Mutating a minibinder against a Sporosarcina DUF2577 protein

The target is a DUF2577 domain-containing protein from an unclassified Sporosarcina.

Target sequence: MLDIIKRNALKGVNASGPVELIGAVVTQAPPDLAIQLKNDSKLPIPKEIIIVAEHLTRHERKVQIKSSDIKGFTMSADNHVHGYEAIDMTEAEVTFLDELKAGDEVLVTALQGGQTYYIADRVVRYE

Starting binder, 65 residues: SREEEILEVIISVAKKVVELILRHHHHHRHIIVTGKLNISNEDGDEEVDIELEFKDDKVTVTVSN

Predicted structure:
């Protein structure tokens, strides 16, 4: 009786597709991203079922910076900026270079019973 | 000298640009910013191509004509 109840309860939980948090290590950097889960010795998880938070990817943004955004610096520069009235930065491109690298430790979210894995951030251990 | 004064302005602006970008992107520790810096004064305008690299909590500025 009790073993049947335990099996039915576990079967019900597994059928709901619970979300799990699992430690992992990046084994191969993008573009062929692969991770190894720490809770099991299974084969590495391939890029086709990995979703990565954008800040963990190499990407670019176009920005403009106007005089009003940097005015405080020019006004505090006493003698050395006396002849400058306006400073702008146009056609600026920001490249973010914090993409995942082999050896990075991550905490992944296993979705739909391990059909998809989400990486939100790198993790560190305080030693 | 005038060249030293202009460079000090460029460096000061570069640090502010990095600070402004990181204010909205606190997850990032390595960024490169490329663009045109426009400086206006009574004698005219100056346009400088710059590259800013933020890495290891340091800003490196490269200026080209």
């Amino acid at each position: 009786m009790l073993d049947i109840i335990k099996r039915n309860a576990l079967k019900g939980v597994n059928a709901s597709g619970p979300v799990e948090l699992i430690g992992a290590v990046v084994t191969q950097a993008p573009p062929d991203l692969a991770i190894q889960l720490k809770n099991d010795s299974k084969l590495p998880i391939p890029k086709e079922i990995i979703i990565v938070a954008e800040h963990l990817t190499r990407h670019e943004r176009k920005v403009q910076i106007k005089s009003s955004d940097i005015k405080g610096f020019t006004m505090s520069a006493d003698n050395h900026v006396h002849g400058y009235e306006a400073i702008d930065m146009t056609e600026a491109e920001v490249t973010f270079l914090d993409e995942l690298k082999a050896g990075d430790e991550v905490l992944v979210t296993a979705l739909q019973g391990g059909q998809t894995y989400y990486i939100a951030d790198r993790v560190v251990r305080y030693e | 000298s005038r060249e030293e004064e202009i460079l000090e302005v460029i460096i000061s602006v570069a640090k502010k640009v990095v600070e402004l970008i990181l204010r909205h992107h606190h997850h990032h520790r390595h960024i490169i910013v490329t663009g045109k810096l426009n400086i206006s004064n009574e004698d005219g305008d100056e346009e400088v191509d710059i590259e800013l690299e933020f890495k290891d909590d340091k800003v490196t500025v490269t200026v080209s004509n």

All structures and binding changes described here are computed predictions, not measurements.

Trial 1 evaluates L20H+R29E. The predicted verdict is neutral. In the binder's first helix, L20 only grazes target I65 and D69, whereas histidine rests against both and hydrogen-bonds to the D69 backbone. In the following loop, E29 keeps its backbone hydrogen bond to target D98 but brings a negative charge close to that aspartate. A gain and a penalty may cancel, and the starting binder remains the working design.

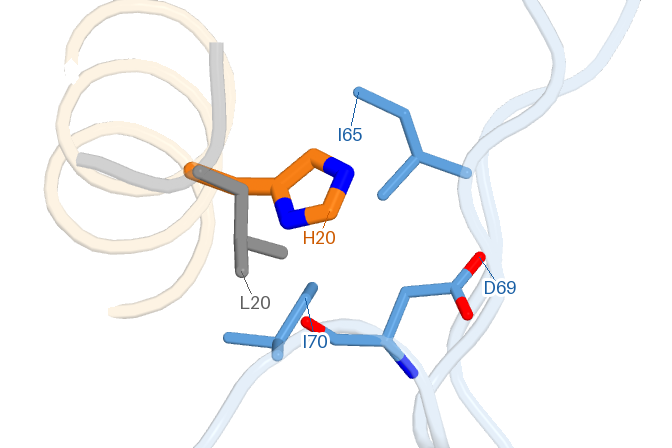
L20H beside target I65, D69 and I70, with the old side chain gray, the new one orange and target residues blue. Dashes in these pictures mark polar contacts in a single prediction; the description keeps to bonds found in a majority of the models.

In trial 2, the binder with L20I+H25F is predicted to bind more avidly than the working design. I20 skims target I65 and D69 much as leucine does, and loop residue 25 lies against target F96 before and after. The contacts therefore do not explain the gain, though phenylalanine is plausibly a better nonpolar partner for F96 than histidine. Both mutations enter the working design.

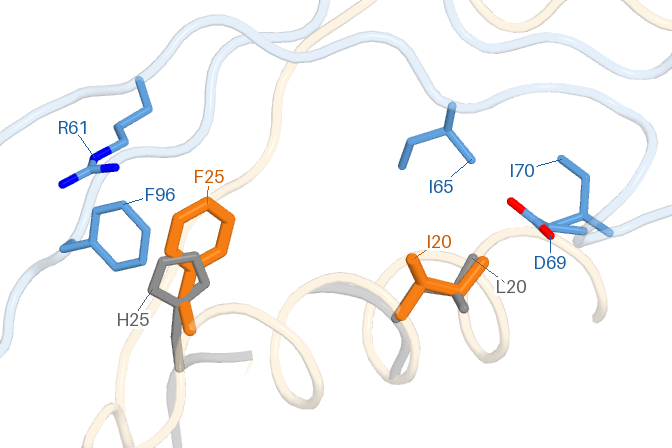
L20I+H25F with target R61, I65, D69, I70 and F96.

Should trial 3's E8Y+I31A be adopted, the target is expected to be held more weakly. Helix residue 8 trades a glancing contact with target M75 for packing against A77. On the binder's first strand, A31 still touches target F96, but a methyl group offers that ring much less surface than isoleucine does, which may outweigh the tyrosine's new contact. Neither mutation is kept.

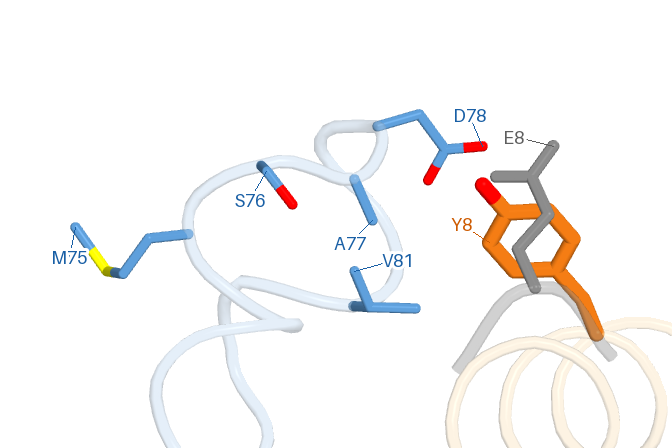
E8Y near target M75, S76, A77, D78 and V81.

Relative to the working design, V9I+V33I in trial 4 seems to leave predicted complex formation unaffected. Each mutation adds one carbon. Helix residue 9 gives up its packing against target Y84 and only brushes I87, while strand residue 33 stays against target M89 and V94. The extra bulk finds no substantial new partner, and both valines stay.

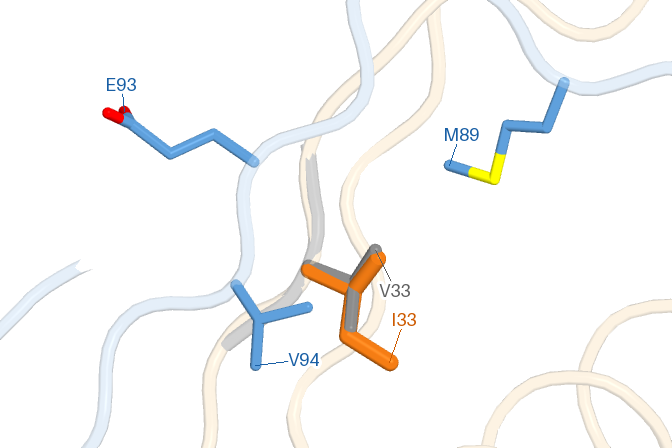
V33I against target M89, E93 and V94.

Trial 5 evaluates E5V+E8R, and the computed verdict is neutral. These glutamates, early in the binder's helix, have only marginal contacts: E5 with target N79, H82 and Y84, and E8 with M75. Neither replacement settles against the target. Removing two negative charges and adding a positive one makes so little difference that these positions are probably peripheral. The working design stands.

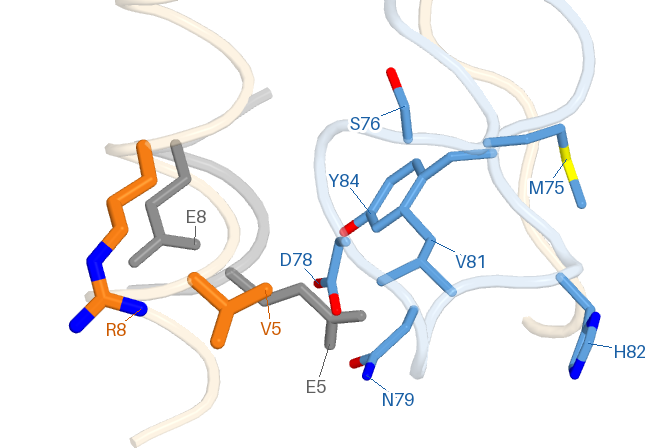
E5V+E8R near target M75, N79, H82 and Y84.

In trial 6, the binder with K16Q+H24R should, by prediction, bind more avidly than the working design. Neither original helix residue has a lasting contact with the target. Q16 now lies against target I70 and hydrogen-bonds to the K71 backbone. R24 forms a salt bridge with target D69 and a hydrogen bond to the Q64 backbone, a double role suited to arginine's long reach and several donors.

Nearby packing also grows, with binder I20 meeting target I65 and binder F25 meeting V63, although binder K36 loses a backbone hydrogen bond to target T90. The gain cannot be divided between the mutations. Both are carried forward, joining L20I+H25F.

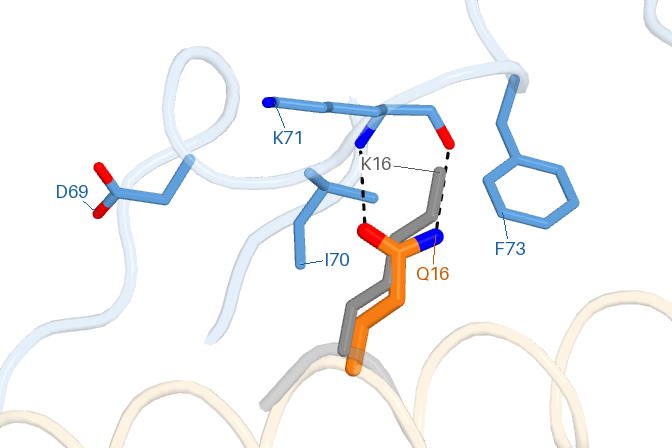
K16Q beside target D69, I70, K71 and F73.

Should trial 7's H28P+E42P be adopted, the model has the target held about equally tightly. In the binder's loop, P28 keeps contact with target F96 but loses the histidine's packing against H55 and hydrogen bond to D98. P42, just past the first strand, leans on target E85, which glutamate only grazes. The H28 contacts are apparently dispensable or compensated. Neither proline is retained.

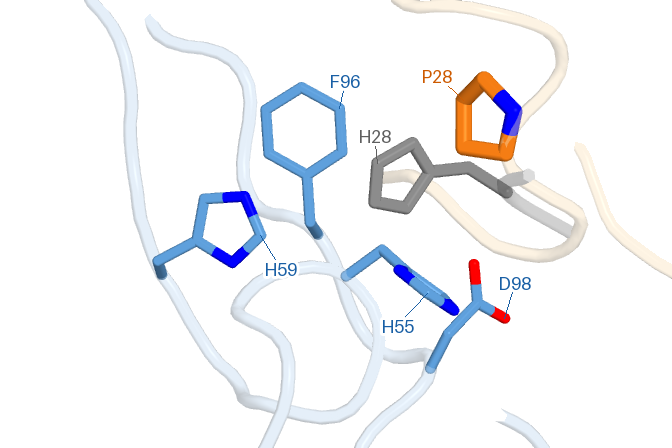
H28P with target H55, H59, F96 and D98.

Relative to the working design, F25M+I31V in trial 8 seems to strongly disfavor complex formation in the model. Binder F25 spans target R61, V63 and F96, while methionine reaches only F96. V31 still touches F96, with one carbon fewer. The milder loss with the even smaller A31 in trial 3 points toward the missing ring, but that trial has a different background and partner mutation. The pair is dropped.

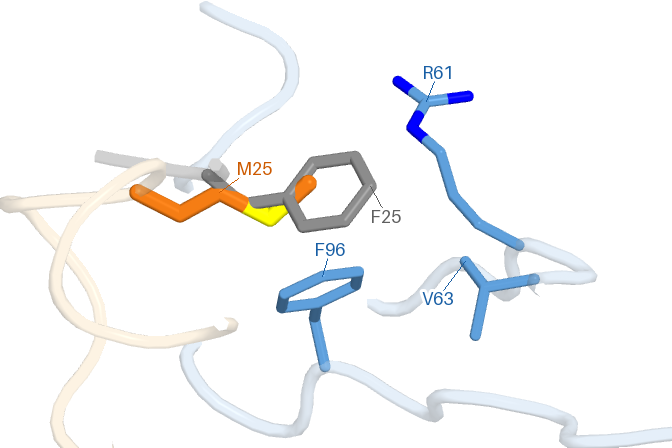
F25M facing target R61, V63 and F96.

Trial 9 evaluates I21M+N38R. The predicted verdict is a loss. Helix residue 21 keeps target V94 and adds I65, but its binder neighbor I20 loses I65. On the strand, R38 preserves the backbone pairing with target D88 while giving up asparagine's side-chain hydrogen bonds to D88 and T90. No salt bridge replaces them, perhaps because arginine overshoots such close partners. I21 and N38 stay.

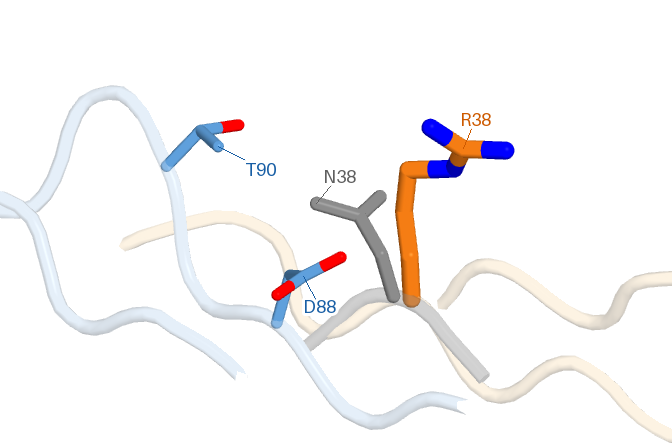
N38R opposite target D88 and T90.

In trial 10, the binder with Q16H+R24Y is expected to bind less avidly than the working design. Neither ring makes a stable contact. Residue 16 loses target I70 and the K71 backbone, and residue 24 loses the D69 salt bridge and the Q64 backbone. This undoes the new contacts of trial 6, including those of binder I20 and F25, and suggests that flexible polar side chains suit these sites. Both mutations are discarded.

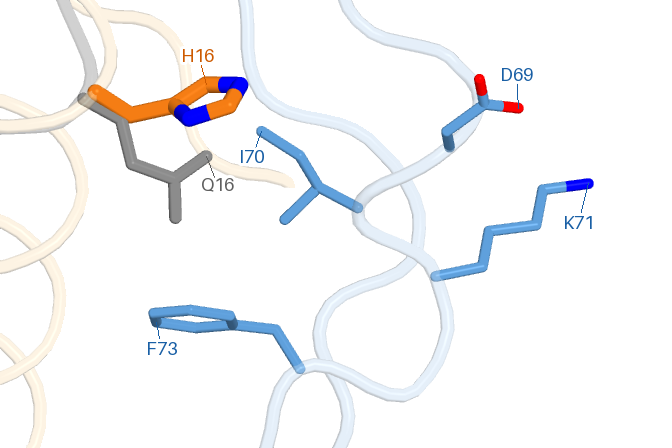
Q16H beside target D69, I70, K71 and F73.

Should trial 11's Q16L+G35L be adopted, the target is predicted to be held much more weakly. L16 packs against target D69, I70 and F73 but cannot hydrogen-bond to K71. On the strand, L35 presses against target M89 and A92, which glycine only brushes. Meanwhile binder V13 loses target I70 and I87, and binder V17 loses I65. The added bulk may be prying the helix from its seat, and neither leucine is kept.

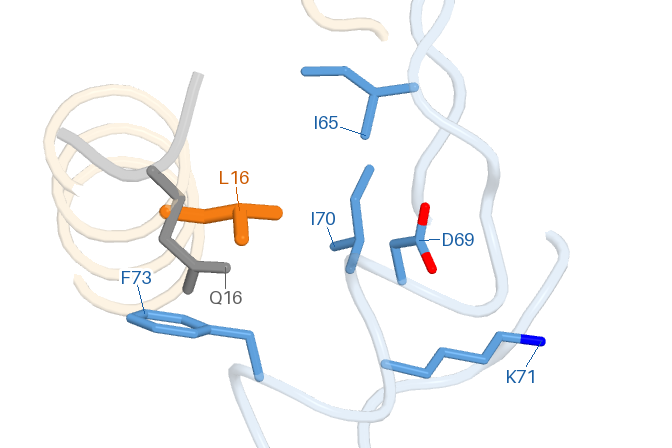
Q16L with target I65, D69, I70, K71 and F73.

Relative to the working design, H27Y+N38H in trial 12 seems to leave modelled complex formation unaffected. Loop residue 27 loses its contact with target H55. H38 keeps the backbone pairing with target D88 and the hydrogen bond to T90, losing the side-chain bond to D88. Set beside trial 9, this suggests that a compact polar residue reaching T90 is enough. The working design is unchanged.

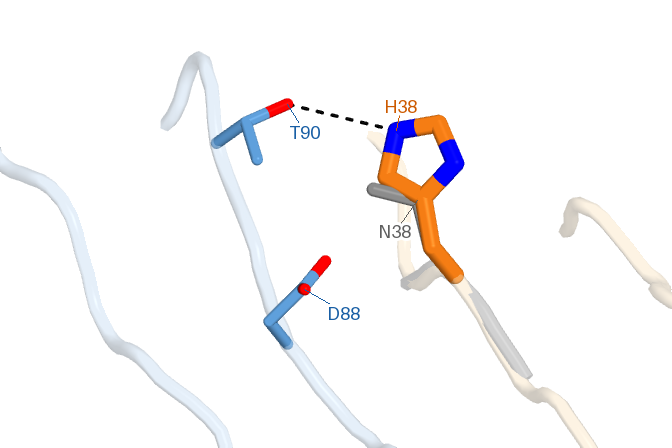
N38H opposite target D88 and T90.

Trial 13 evaluates I21L+H30I, and the computed verdict is a loss. L21 adds target V63 and I65 to its V94 contact, while binder I20 loses I65 and binder L37 loses target M89. Loop residue 30 keeps all its contacts with target L97 and D98. As with methionine in trial 9, a residue 21 that touches more accompanies a poorer result, so isoleucine's shape may matter, though the contacts leave the cause unclear. The pair is set aside.

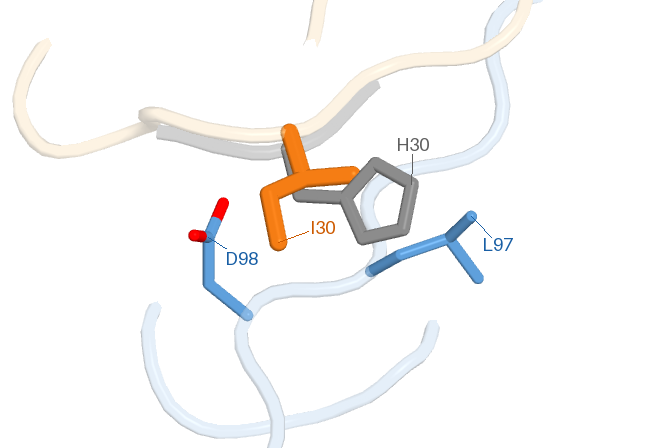
H30I beside target L97 and D98.

In trial 14, the binder with F25Q+N38L should, by prediction, bind far less avidly than the working design. Q25 touches target F96 but leaves R61 and V63. L38 retains the backbone pairing with target D88, yet its hydrocarbon side chain cannot hydrogen-bond to D88 or T90. Both losses echo earlier trials, and either could be responsible. Neither mutation is kept.

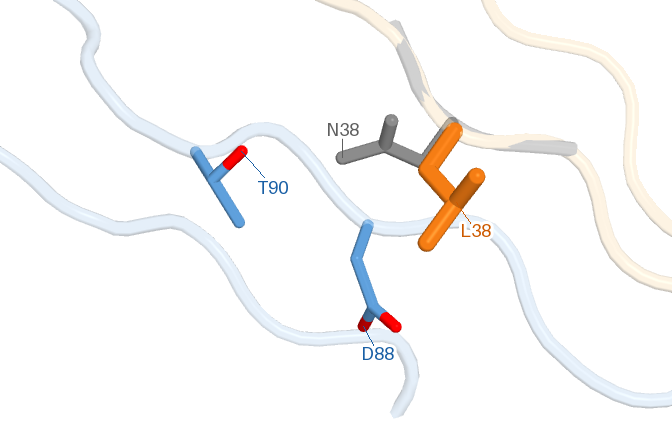
N38L opposite target D88 and T90.

Should trial 15's I6V+R24I be adopted, the target is expected to be held more weakly. Helix residue 6 loses only a faint contact with target Y84. I24, short and uncharged, reaches neither target D69 nor the Q64 backbone, and binder I20 and F25 again slip from target I65 and V63. The parallel with trial 10 makes the missing arginine the likelier cause. I6 and R24 remain.

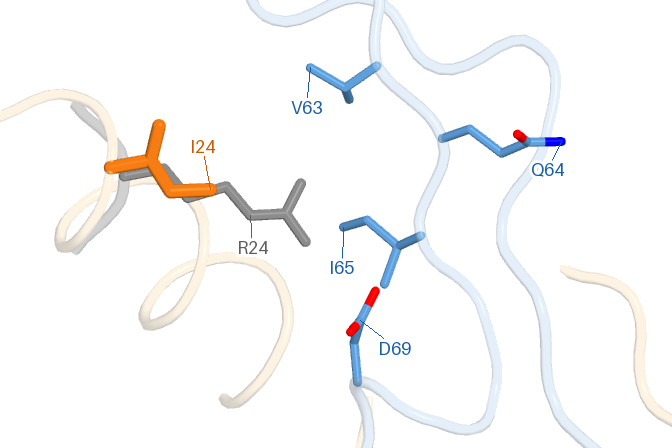
R24I near target V63, Q64, I65 and D69.

Relative to the working design, L37K+S40T in trial 16 seems to strongly disfavor predicted complex formation. Strand residue L37 sits against target I87 and M89. Lysine abandons this nonpolar patch for a salt bridge with target E85 and a hydrogen bond to the A86 backbone. T40 loses serine's backbone pairing with those same two residues, and the whole binder shifts. The salt bridge apparently cannot make up for the lost packing and pairing, and both mutations are dropped.

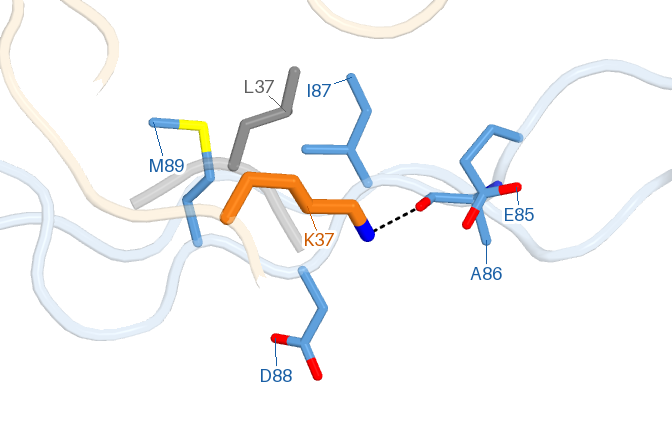
L37K along target E85, A86, I87, D88 and M89.

Trial 17 evaluates Q16D+I31D. The predicted verdict is a large loss. D16 still hydrogen-bonds to the target K71 backbone but no longer packs against I70. D31 stays against target F96, placing a charge where nonpolar surface probably serves better. Binder V13, V17 and L37 also lose contacts with target I87 or M89. Neither aspartate is carried forward.

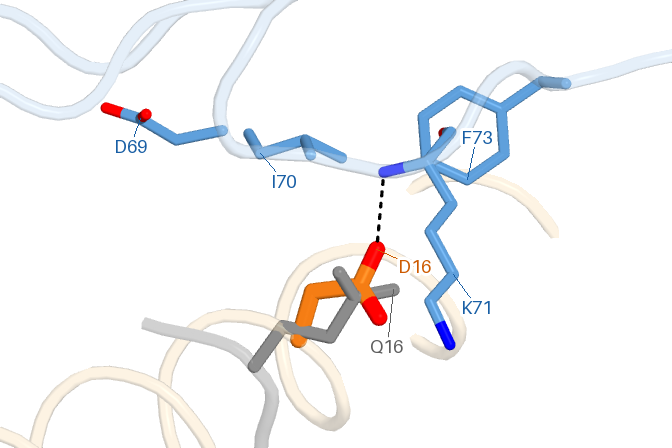
Q16D beside target D69, I70, K71 and F73.

In trial 18, the binder with F25L+N41D is predicted to bind far less avidly than the working design. Leucine, like methionine and glutamine, touches target F96 but misses R61 and V63. At the strand's end, D41 keeps target Y84 and adds packing and a hydrogen bond with H82. Since residue 41 gains contacts, the lost ring is the more plausible cause. The pair is not kept.

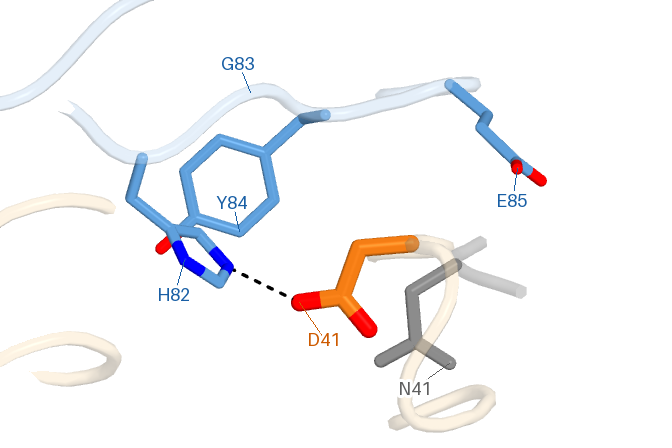
N41D near target H82, G83, Y84 and E85.

The best design is the one from trial 6, carrying K16Q+L20I+H24R+H25F. Its interface is modelled with confidence, and it is predicted to bind far better than the starting binder.

Final sequence: SREEEILEVIISVAKQVVEIILRRFHHHRHIIVTGKLNISNEDGDEEVDIELEFKDDKVTVTVSN

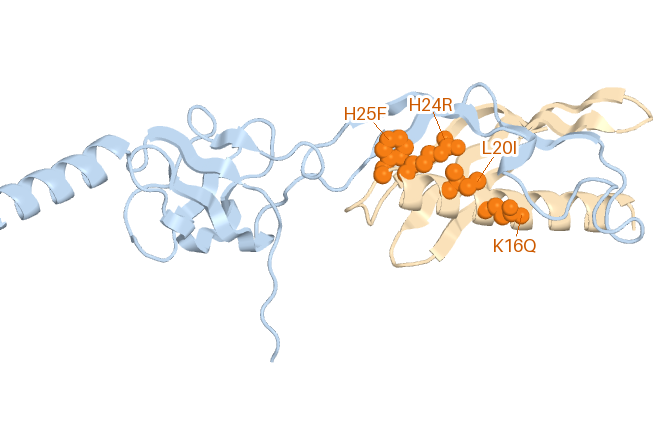
The final complex, with the target pale blue, the binder pale orange and the mutated side chains as orange spheres.

The predictions favor a binder that pairs a strand with the target's backbone at E85, A86, D88, E93, T95 and L97, and lays a helix over the adjacent nonpolar surface. Binder V13, V17, I21, V33 and L37 cover target I65, I70, F73, I87, M89 and V94 with aliphatic side chains. Binder F25 and I31 meet target F96, where a broad aromatic ring at 25, also reaching R61 and V63, and a full-sized hydrophobic residue at 31 appear preferable.

Around that core, the predictions favor glutamine at binder position 16 for target I70 and K71, arginine at 24 for D69 and Q64, and asparagine or histidine at 38 for T90. Binder positions 5, 8, 27, 28 and 42 look more tolerant. They disfavor nonaromatic residues at 25, smaller or charged ones at 31, replacing I21, bulk at 35, and charge at 37 or disrupted pairing at 40. Every mutation comes paired with another, so each of these preferences is an inference.